Client: The target is a bacterial methylated-DNA--[protein]-cysteine S-methyltransferase.

Target sequence: MFYYNVFLTKSGYASLVSNGKAVIRFFLPMAKNNDMIKIIKKTFPDSVELNNSFFKETRELIKNYFKGMPISFNMPVEFLGVSDFVKQVLNITYLIPYGETRTYKWISDKIGSEDMSRAVGTALSKNPIPVIVPCHRVIQSNGEIGGYSYGLKWKIKLLKLEKIFK

Starting minibinder: MEELIEEIEQARRNPRLRPMGDRSLAIARRYADDPEKAVTLIIADSQASLERARRDPDGMQQAFDIQSFLMFAYEYRHNLERAAQ

Co-folded model of the target and the binder:
Amino acid sequence: MFYYNVFLTKSGYASLVSNGKAVIRFFLPMAKNNDMIKIIKKTFPDSVELNNSFFKETRELIKNYFKGMPISFNMPVEFLGVSDFVKQVLNITYLIPYGETRTYKWISDKIGSEDMSRAVGTALSKNPIPVIVPCHRVIQSNGEIGGYSYGLKWKIKLLKLEKIFK
Amino acid sequence: MEELIEEIEQARRNPRLRPMGDRSLAIARRYADDPEKAVTLIIADSQASLERARRDPDGMQQAFDIQSFLMFAYEYRHNLERAAQ
Repeated sequence: MFYYNVFLTKSGYASLVSNGKAVIRFFLPMAKNNDMIKIIKKTFPDSVELNNSFFKETRELIKNYFKGMPISFNMPVEFLGVSDFVKQVLNITYLIPYGETRTYKWISDKIGSEDMSRAVGTALSKNPIPVIVPCHRVIQSNGEIGGYSYGLKWKIKLLKLEKIFK
Repeated sequence: MEELIEEIEQARRNPRLRPMGDRSLAIARRYADDPEKAVTLIIADSQASLERARRDPDGMQQAFDIQSFLMFAYEYRHNLERAAQ
């Protein structure tokens, strides 16, 4: 059973989806509540709205993050339908602290002895839980931003919010 | 409470978790009659430990180990809430 909660942030309406034990999806803010509900129902058609203590705690952290507060996320997450390599990449990414960046090569080095930076980038593009699992904090070794599956405007916005970029 | 203490003892056998595990055990003993309060305090202490490990250049394995313990603690708290419903 999947559960969702939609809530207003300073950047618009965002939502969380959970399986009851872990966050499985975060949808980045958008302008209209009804558009958020449509995407949730398209992606999770049998999901039901829930407002329990887990969602209350997690959404308050997200609201404060979008206010510019230095939030450390550590709640349970679960990556459904992805390879073990993708899980490894996302689990390492989850540990990158607020306000810091790491490189694709840094993640590659933590996984193994061979350079897998391109594969790391592909794995990051599969992150269903942006912000909480901070794929926006992964940049190129030369300091350039790199790609972002949710759009470069969002990556730049999140990096500016954290005061990494000015 | 038995499940919580058992997991804490498992954490204490891991050298990277021993200091956190010692503090968690002390909390569990002090609040033995209030498991929800015990696990809430243990979560807060473990979160602080995780943040320190995340910022330590050599702390990645410790951070993974702490995160694994936190996942148990969150699940334990969730199960207490369900049992109370």

Consultant: All structures and binding effects here are computed predictions, not measurements.

Client: The first step is Gln67Glu. In the binder's fourth helix, Gln67 hydrogen-bonds to the backbone of target Asn74. What happens?

Consultant: Predicted binding is much weaker, and the model cannot place the binder reliably. Glutamate has a similar shape but cannot donate a hydrogen bond, and its charge may be unwelcome beside a backbone carbonyl.

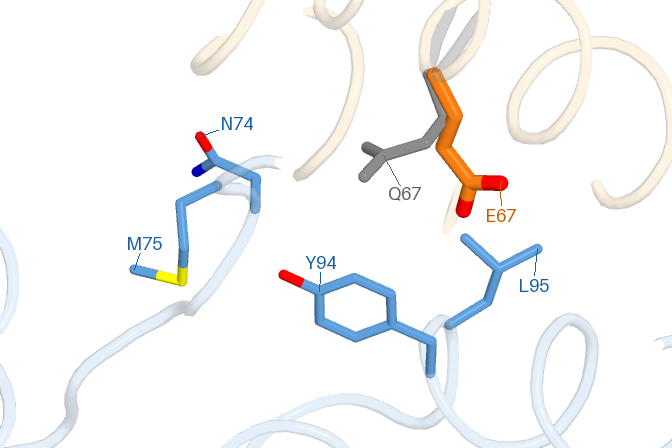
Gln67Glu is overlaid on the earlier pose near target Asn74 and Tyr94, with the old side chain gray, the new one orange and target residues blue. Dashes in these pictures mark polar contacts in a single prediction; the text counts only contacts that most of the models share.

Client: What about Arg54Leu? Arg54, in the binder's third helix, hydrogen-bonds to the backbones of target Phe73 and Tyr94 and rests against Leu95.

Consultant: That is a large predicted loss, with no dependable pose. Leucine could offer a greasy surface to Leu95, but it cannot make those hydrogen bonds, which probably anchor this helix.

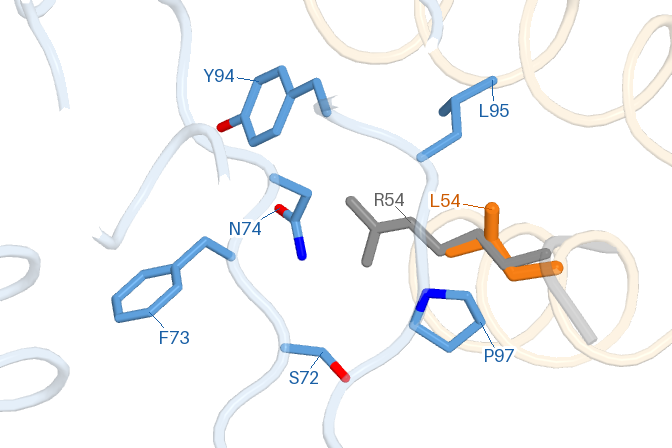
Arg54Leu is overlaid on the earlier pose beside target Phe73, Tyr94 and Leu95.

Client: Next is Leu50Gln + Gln67Thr. Both original residues meet target Asn74, Leu50 by packing from the third helix and Gln67 through its hydrogen bond.

Consultant: The pair makes a far poorer predicted binder, whose placement is uncertain. Glutamine makes position 50 more polar, and threonine may be too short to reach the target from 67. Either could be responsible.

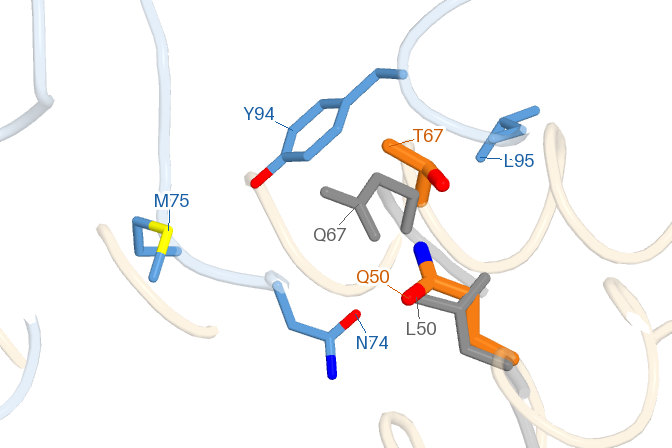
Leu50Gln + Gln67Thr is shown with target Asn74, Met75, Tyr94 and Leu95.

Client: And Tyr74Lys? The binder's Tyr74, in the fourth helix, hydrogen-bonds to target Asn74 and lies against Met75 and Pro76.

Consultant: Predicted binding weakens sharply, and no convincing complex forms. A flexible, charged lysine is probably a poor substitute for a broad ring covering methionine and proline.

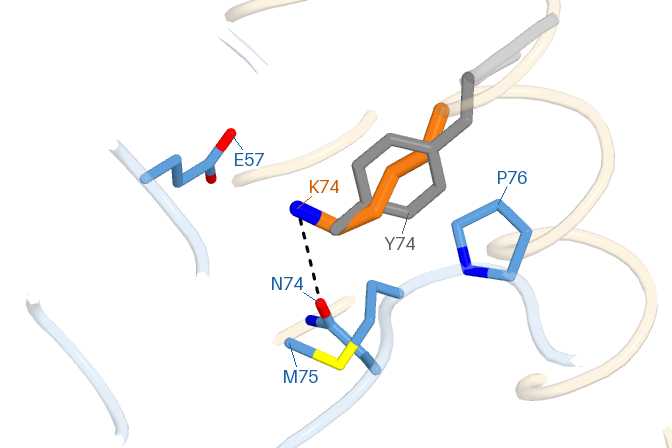
Tyr74Lys is shown near target Asn74, Met75 and Pro76.

Client: Farther along that helix, how does Glu75Trp + Arg77Lys fare? Glu75 has no consistent target contact, while Arg77 forms a salt bridge with target Glu57.

Consultant: It brings a large predicted loss and leaves the pose unresolved. Lysine keeps the charge but may bridge to Glu57 less well, being shorter with fewer hydrogen-bond donors. This step alone cannot separate that from the added tryptophan.

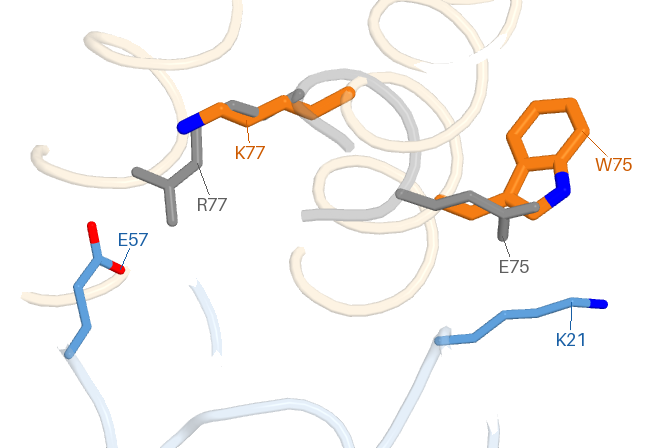
Glu75Trp + Arg77Lys is shown with target Lys21 and Glu57.

Client: Then take Glu75Trp alone, replacing only the glutamate that has no regular partner.

Consultant: Predicted binding is weaker. Tryptophan finds no lasting contact either, so the contacts do not explain the drop. The loss is smaller than with the pair, suggesting that Arg77Lys added harm there.

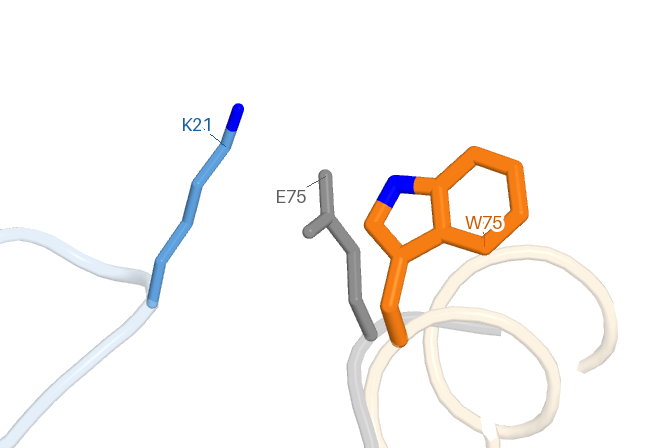
Glu75Trp is shown near target Lys21.

Client: What of Arg54Phe + Arg77Tyr? These arginines supply the bonds to the Phe73 and Tyr94 backbones and the bridge to Glu57, respectively.

Consultant: The result is a much poorer predicted binder with no trustworthy pose. Phenylalanine cannot donate those hydrogen bonds, and tyrosine cannot form a salt bridge. Both losses may matter, in unknown shares.

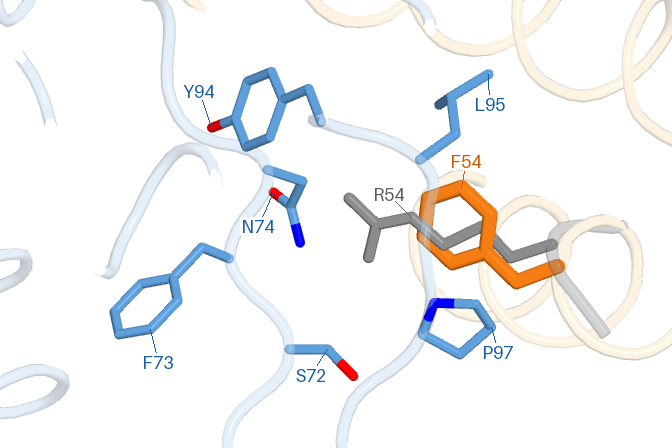
Arg54Phe is overlaid on the earlier pose near target Phe73, Tyr94 and Leu95.

Client: How does Arg54His do at that same site between target Phe73, Tyr94 and Leu95?

Consultant: Predicted binding is far weaker, and the binder's position is again uncertain. Histidine can donate a hydrogen bond, but it is short and mostly neutral, so it probably cannot span both backbone sites. The starting design remains the running best.

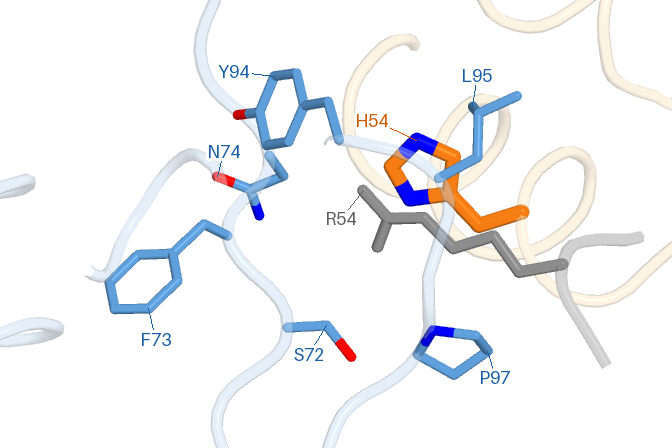
Arg54His is shown among target Phe73, Tyr94 and Leu95.

Client: Now Met71Lys. Met71, in the binder's fourth helix, sits against target Pro76.

Consultant: This is a large predicted gain, and it becomes the running best. Lysine still leans on Pro76 and adds a hydrogen bond to the backbone of target Val77. It probably suits the site because its carbon chain packs like methionine while its tip supplies a donor.

Other contacts shift too. Binder Arg54 gains a hydrogen bond to target Asn74 as binder Gln47 loses one. Binder Met60 trades Trp106 for Leu95, binder Gln67 settles against Tyr94, and binder Phe64 leaves Ile92.

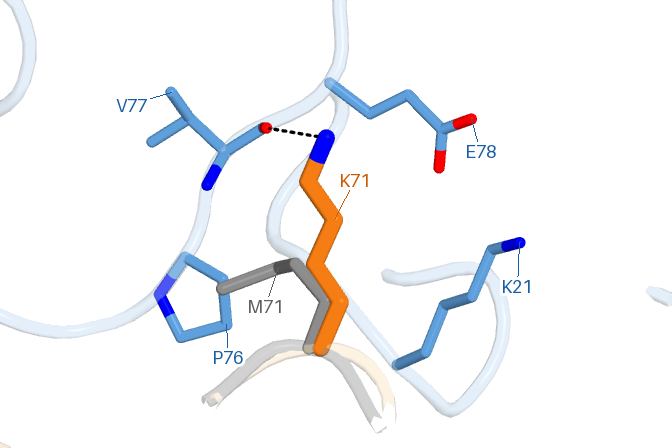
Met71Lys is shown near target Pro76, Val77 and Glu78, with the old binder overlaid on the new pose.

Client: With Lys71 carried forward, what does Glu51Asp do? Glu51, in the third helix, now hydrogen-bonds to target Ser72 and Asn74.

Consultant: Predicted binding is essentially unchanged, so the running best stays. The shorter aspartate holds Ser72 but loses Asn74. Binder Met60 regains Trp106 and binder His78 bonds to the backbone of target Gly20, which may compensate.

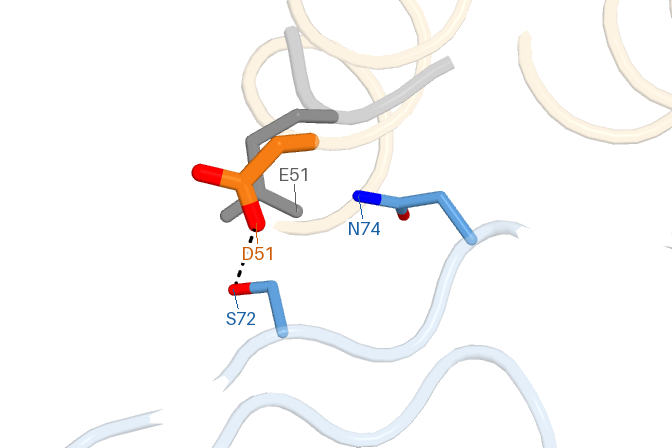
Glu51Asp is shown with target Ser72 and Asn74.

Client: Next comes Glu36Val + Arg54Gln, both in the third helix. Glu36 only grazes target Ser53, while Arg54 bonds to Phe73, Asn74 and Tyr94 and touches Leu95.

Consultant: The predicted loss is large. Valine makes no regular contact, and glutamine keeps only the packing against Leu95. Binder Gln67 also slips off Tyr94. The missing hydrogen bonds at 54 are the likelier cause, given the earlier steps, though valine may contribute.

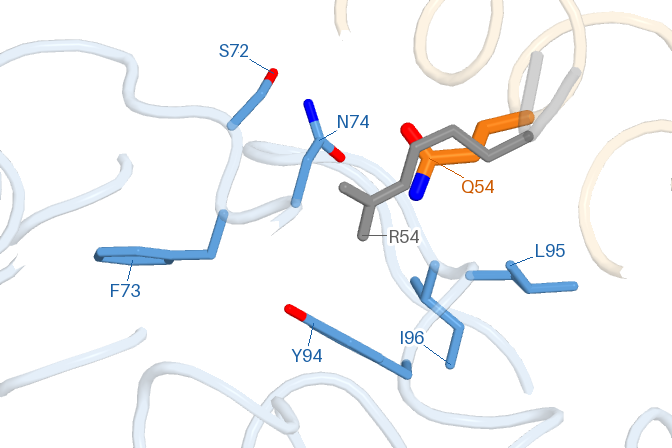
Arg54Gln is shown beside target Phe73, Asn74, Tyr94 and Leu95.

Client: And Phe64Asp + Lys71Glu? Phe64, in the fourth helix, lies against target Asn91 and Leu95, and Lys71 engages Pro76 and the Val77 backbone.

Consultant: Predicted binding is much weaker, with no credible pose. Aspartate puts a charge against a largely nonpolar patch. Glutamate cannot donate to Val77 and may be repelled by target Glu78. Either mutation could account for it.

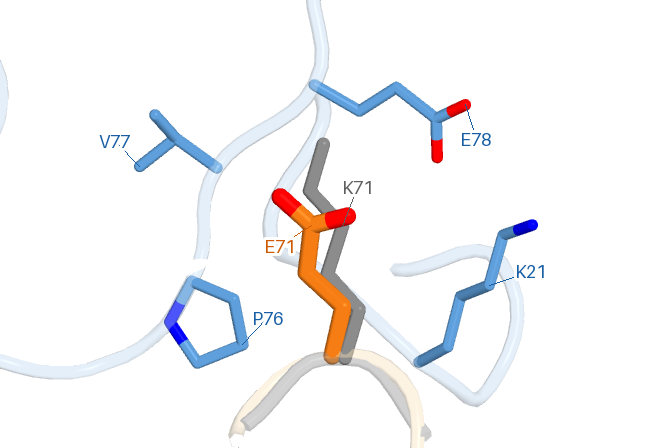
Lys71Glu is overlaid on the earlier pose near target Pro76, Val77 and Glu78.

Client: What about Arg54Lys + Glu81Phe? Arg54 has its three hydrogen-bond partners and Leu95, and Glu81, late in the fourth helix, bonds to target Ser53.

Consultant: That gives a poorer predicted binder. Lysine preserves all of arginine's contacts, but phenylalanine loses Ser53 and finds no replacement. Binder Glu75 gains a salt bridge to Lys21, while binder Met60, Gln67 and His78 lose packing against Ile92, Tyr94 and Tyr3, respectively. A long, positive donor seems able to fill position 54, so Glu81Phe may be the costlier mutation, but neither is isolated.

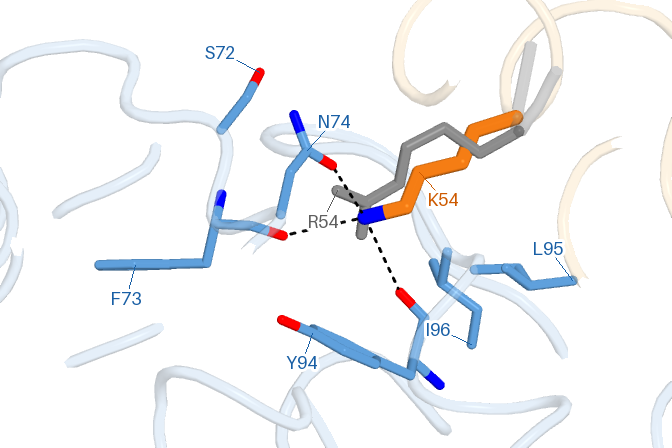
Arg54Lys is shown beside target Phe73, Asn74, Tyr94 and Leu95.

Client: How about Arg30Lys? Arg30, in the binder's second helix, makes no sustained contact with the target.

Consultant: There is no real predicted change, and the mutation is not kept. Lysine also stays clear of the target, as might be expected of a charge-preserving swap away from the interface.

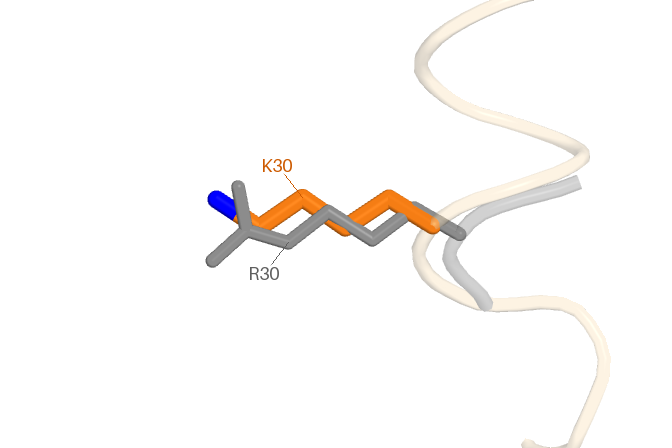
Arg30Lys is shown with no target residue close enough to draw.

Client: What happens with Leu50Phe + Gln67His? In the running best, Leu50 rests against target Asn74 and Gln67 against Tyr94.

Consultant: Predicted binding is stronger, making this the running best. Phe50 keeps Asn74 and also reaches Tyr94 and Leu95. His67 contacts Pro76, Val77 and Tyr94 and hydrogen-bonds to the Val77 backbone. Binder Gln47 regains its bond to Asn74, Phe64 returns to Ile92, and Arg54 switches a bond from Asn74 to Ser72. The two rings probably fill the space between the target's loop and helix more fully, though the credit cannot be divided.

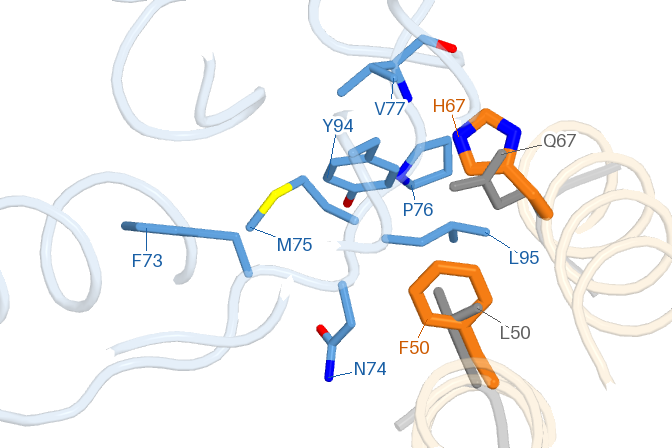
Leu50Phe + Gln67His is shown with target Asn74, Pro76, Val77, Tyr94 and Leu95.

Client: Which design is best overall?

Consultant: The one combining Leu50Phe + Gln67His + Met71Lys. It is a far better predicted binder than the start, with a confidently modelled interface. Lys71 still packs against Pro76, but the bond to Val77 now comes from His67.

Final sequence: MEELIEEIEQARRNPRLRPMGDRSLAIARRYADDPEKAVTLIIADSQASFERARRDPDGMQQAFDIHSFLKFAYEYRHNLERAAQ

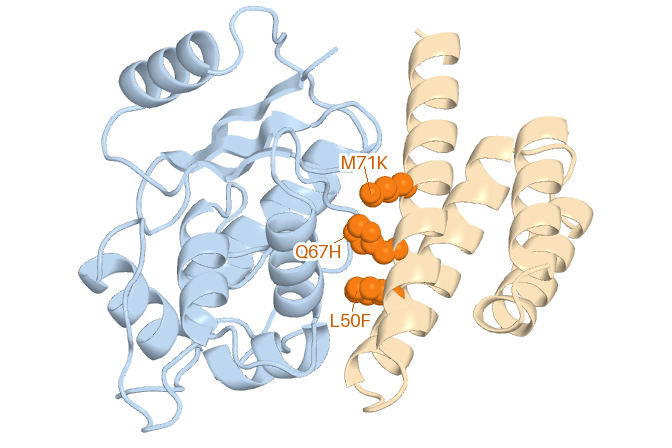
The whole final complex is shown with the target pale blue, the binder pale orange and side chains that differ from the start as orange spheres.

Client: So what does this target want from a binder?

Consultant: The predictions favor third and fourth helices that cover the target's Ser72 to Val77 loop and the neighboring Tyr94 and Leu95. Binder position 54 needs a long, positive donor for the exposed backbone, with arginine the best-supported choice. Lysine is favored over methionine at 71, as is the pairing of Phe50 with His67. Phe64 and Tyr74 supply rings for packing, while Arg77 and Glu81 hold target Glu57 and Ser53. Position 51 accepts either acidic residue, and position 30 tolerates lysine.

The predictions argue against shorter, uncharged residues at 54, glutamate at 67, lysine at 74 and tryptophan at 75. Acidic residues at 64 and 71, and replacements for Arg77 or Glu81, also look unfavorable, though that evidence comes only from paired mutations.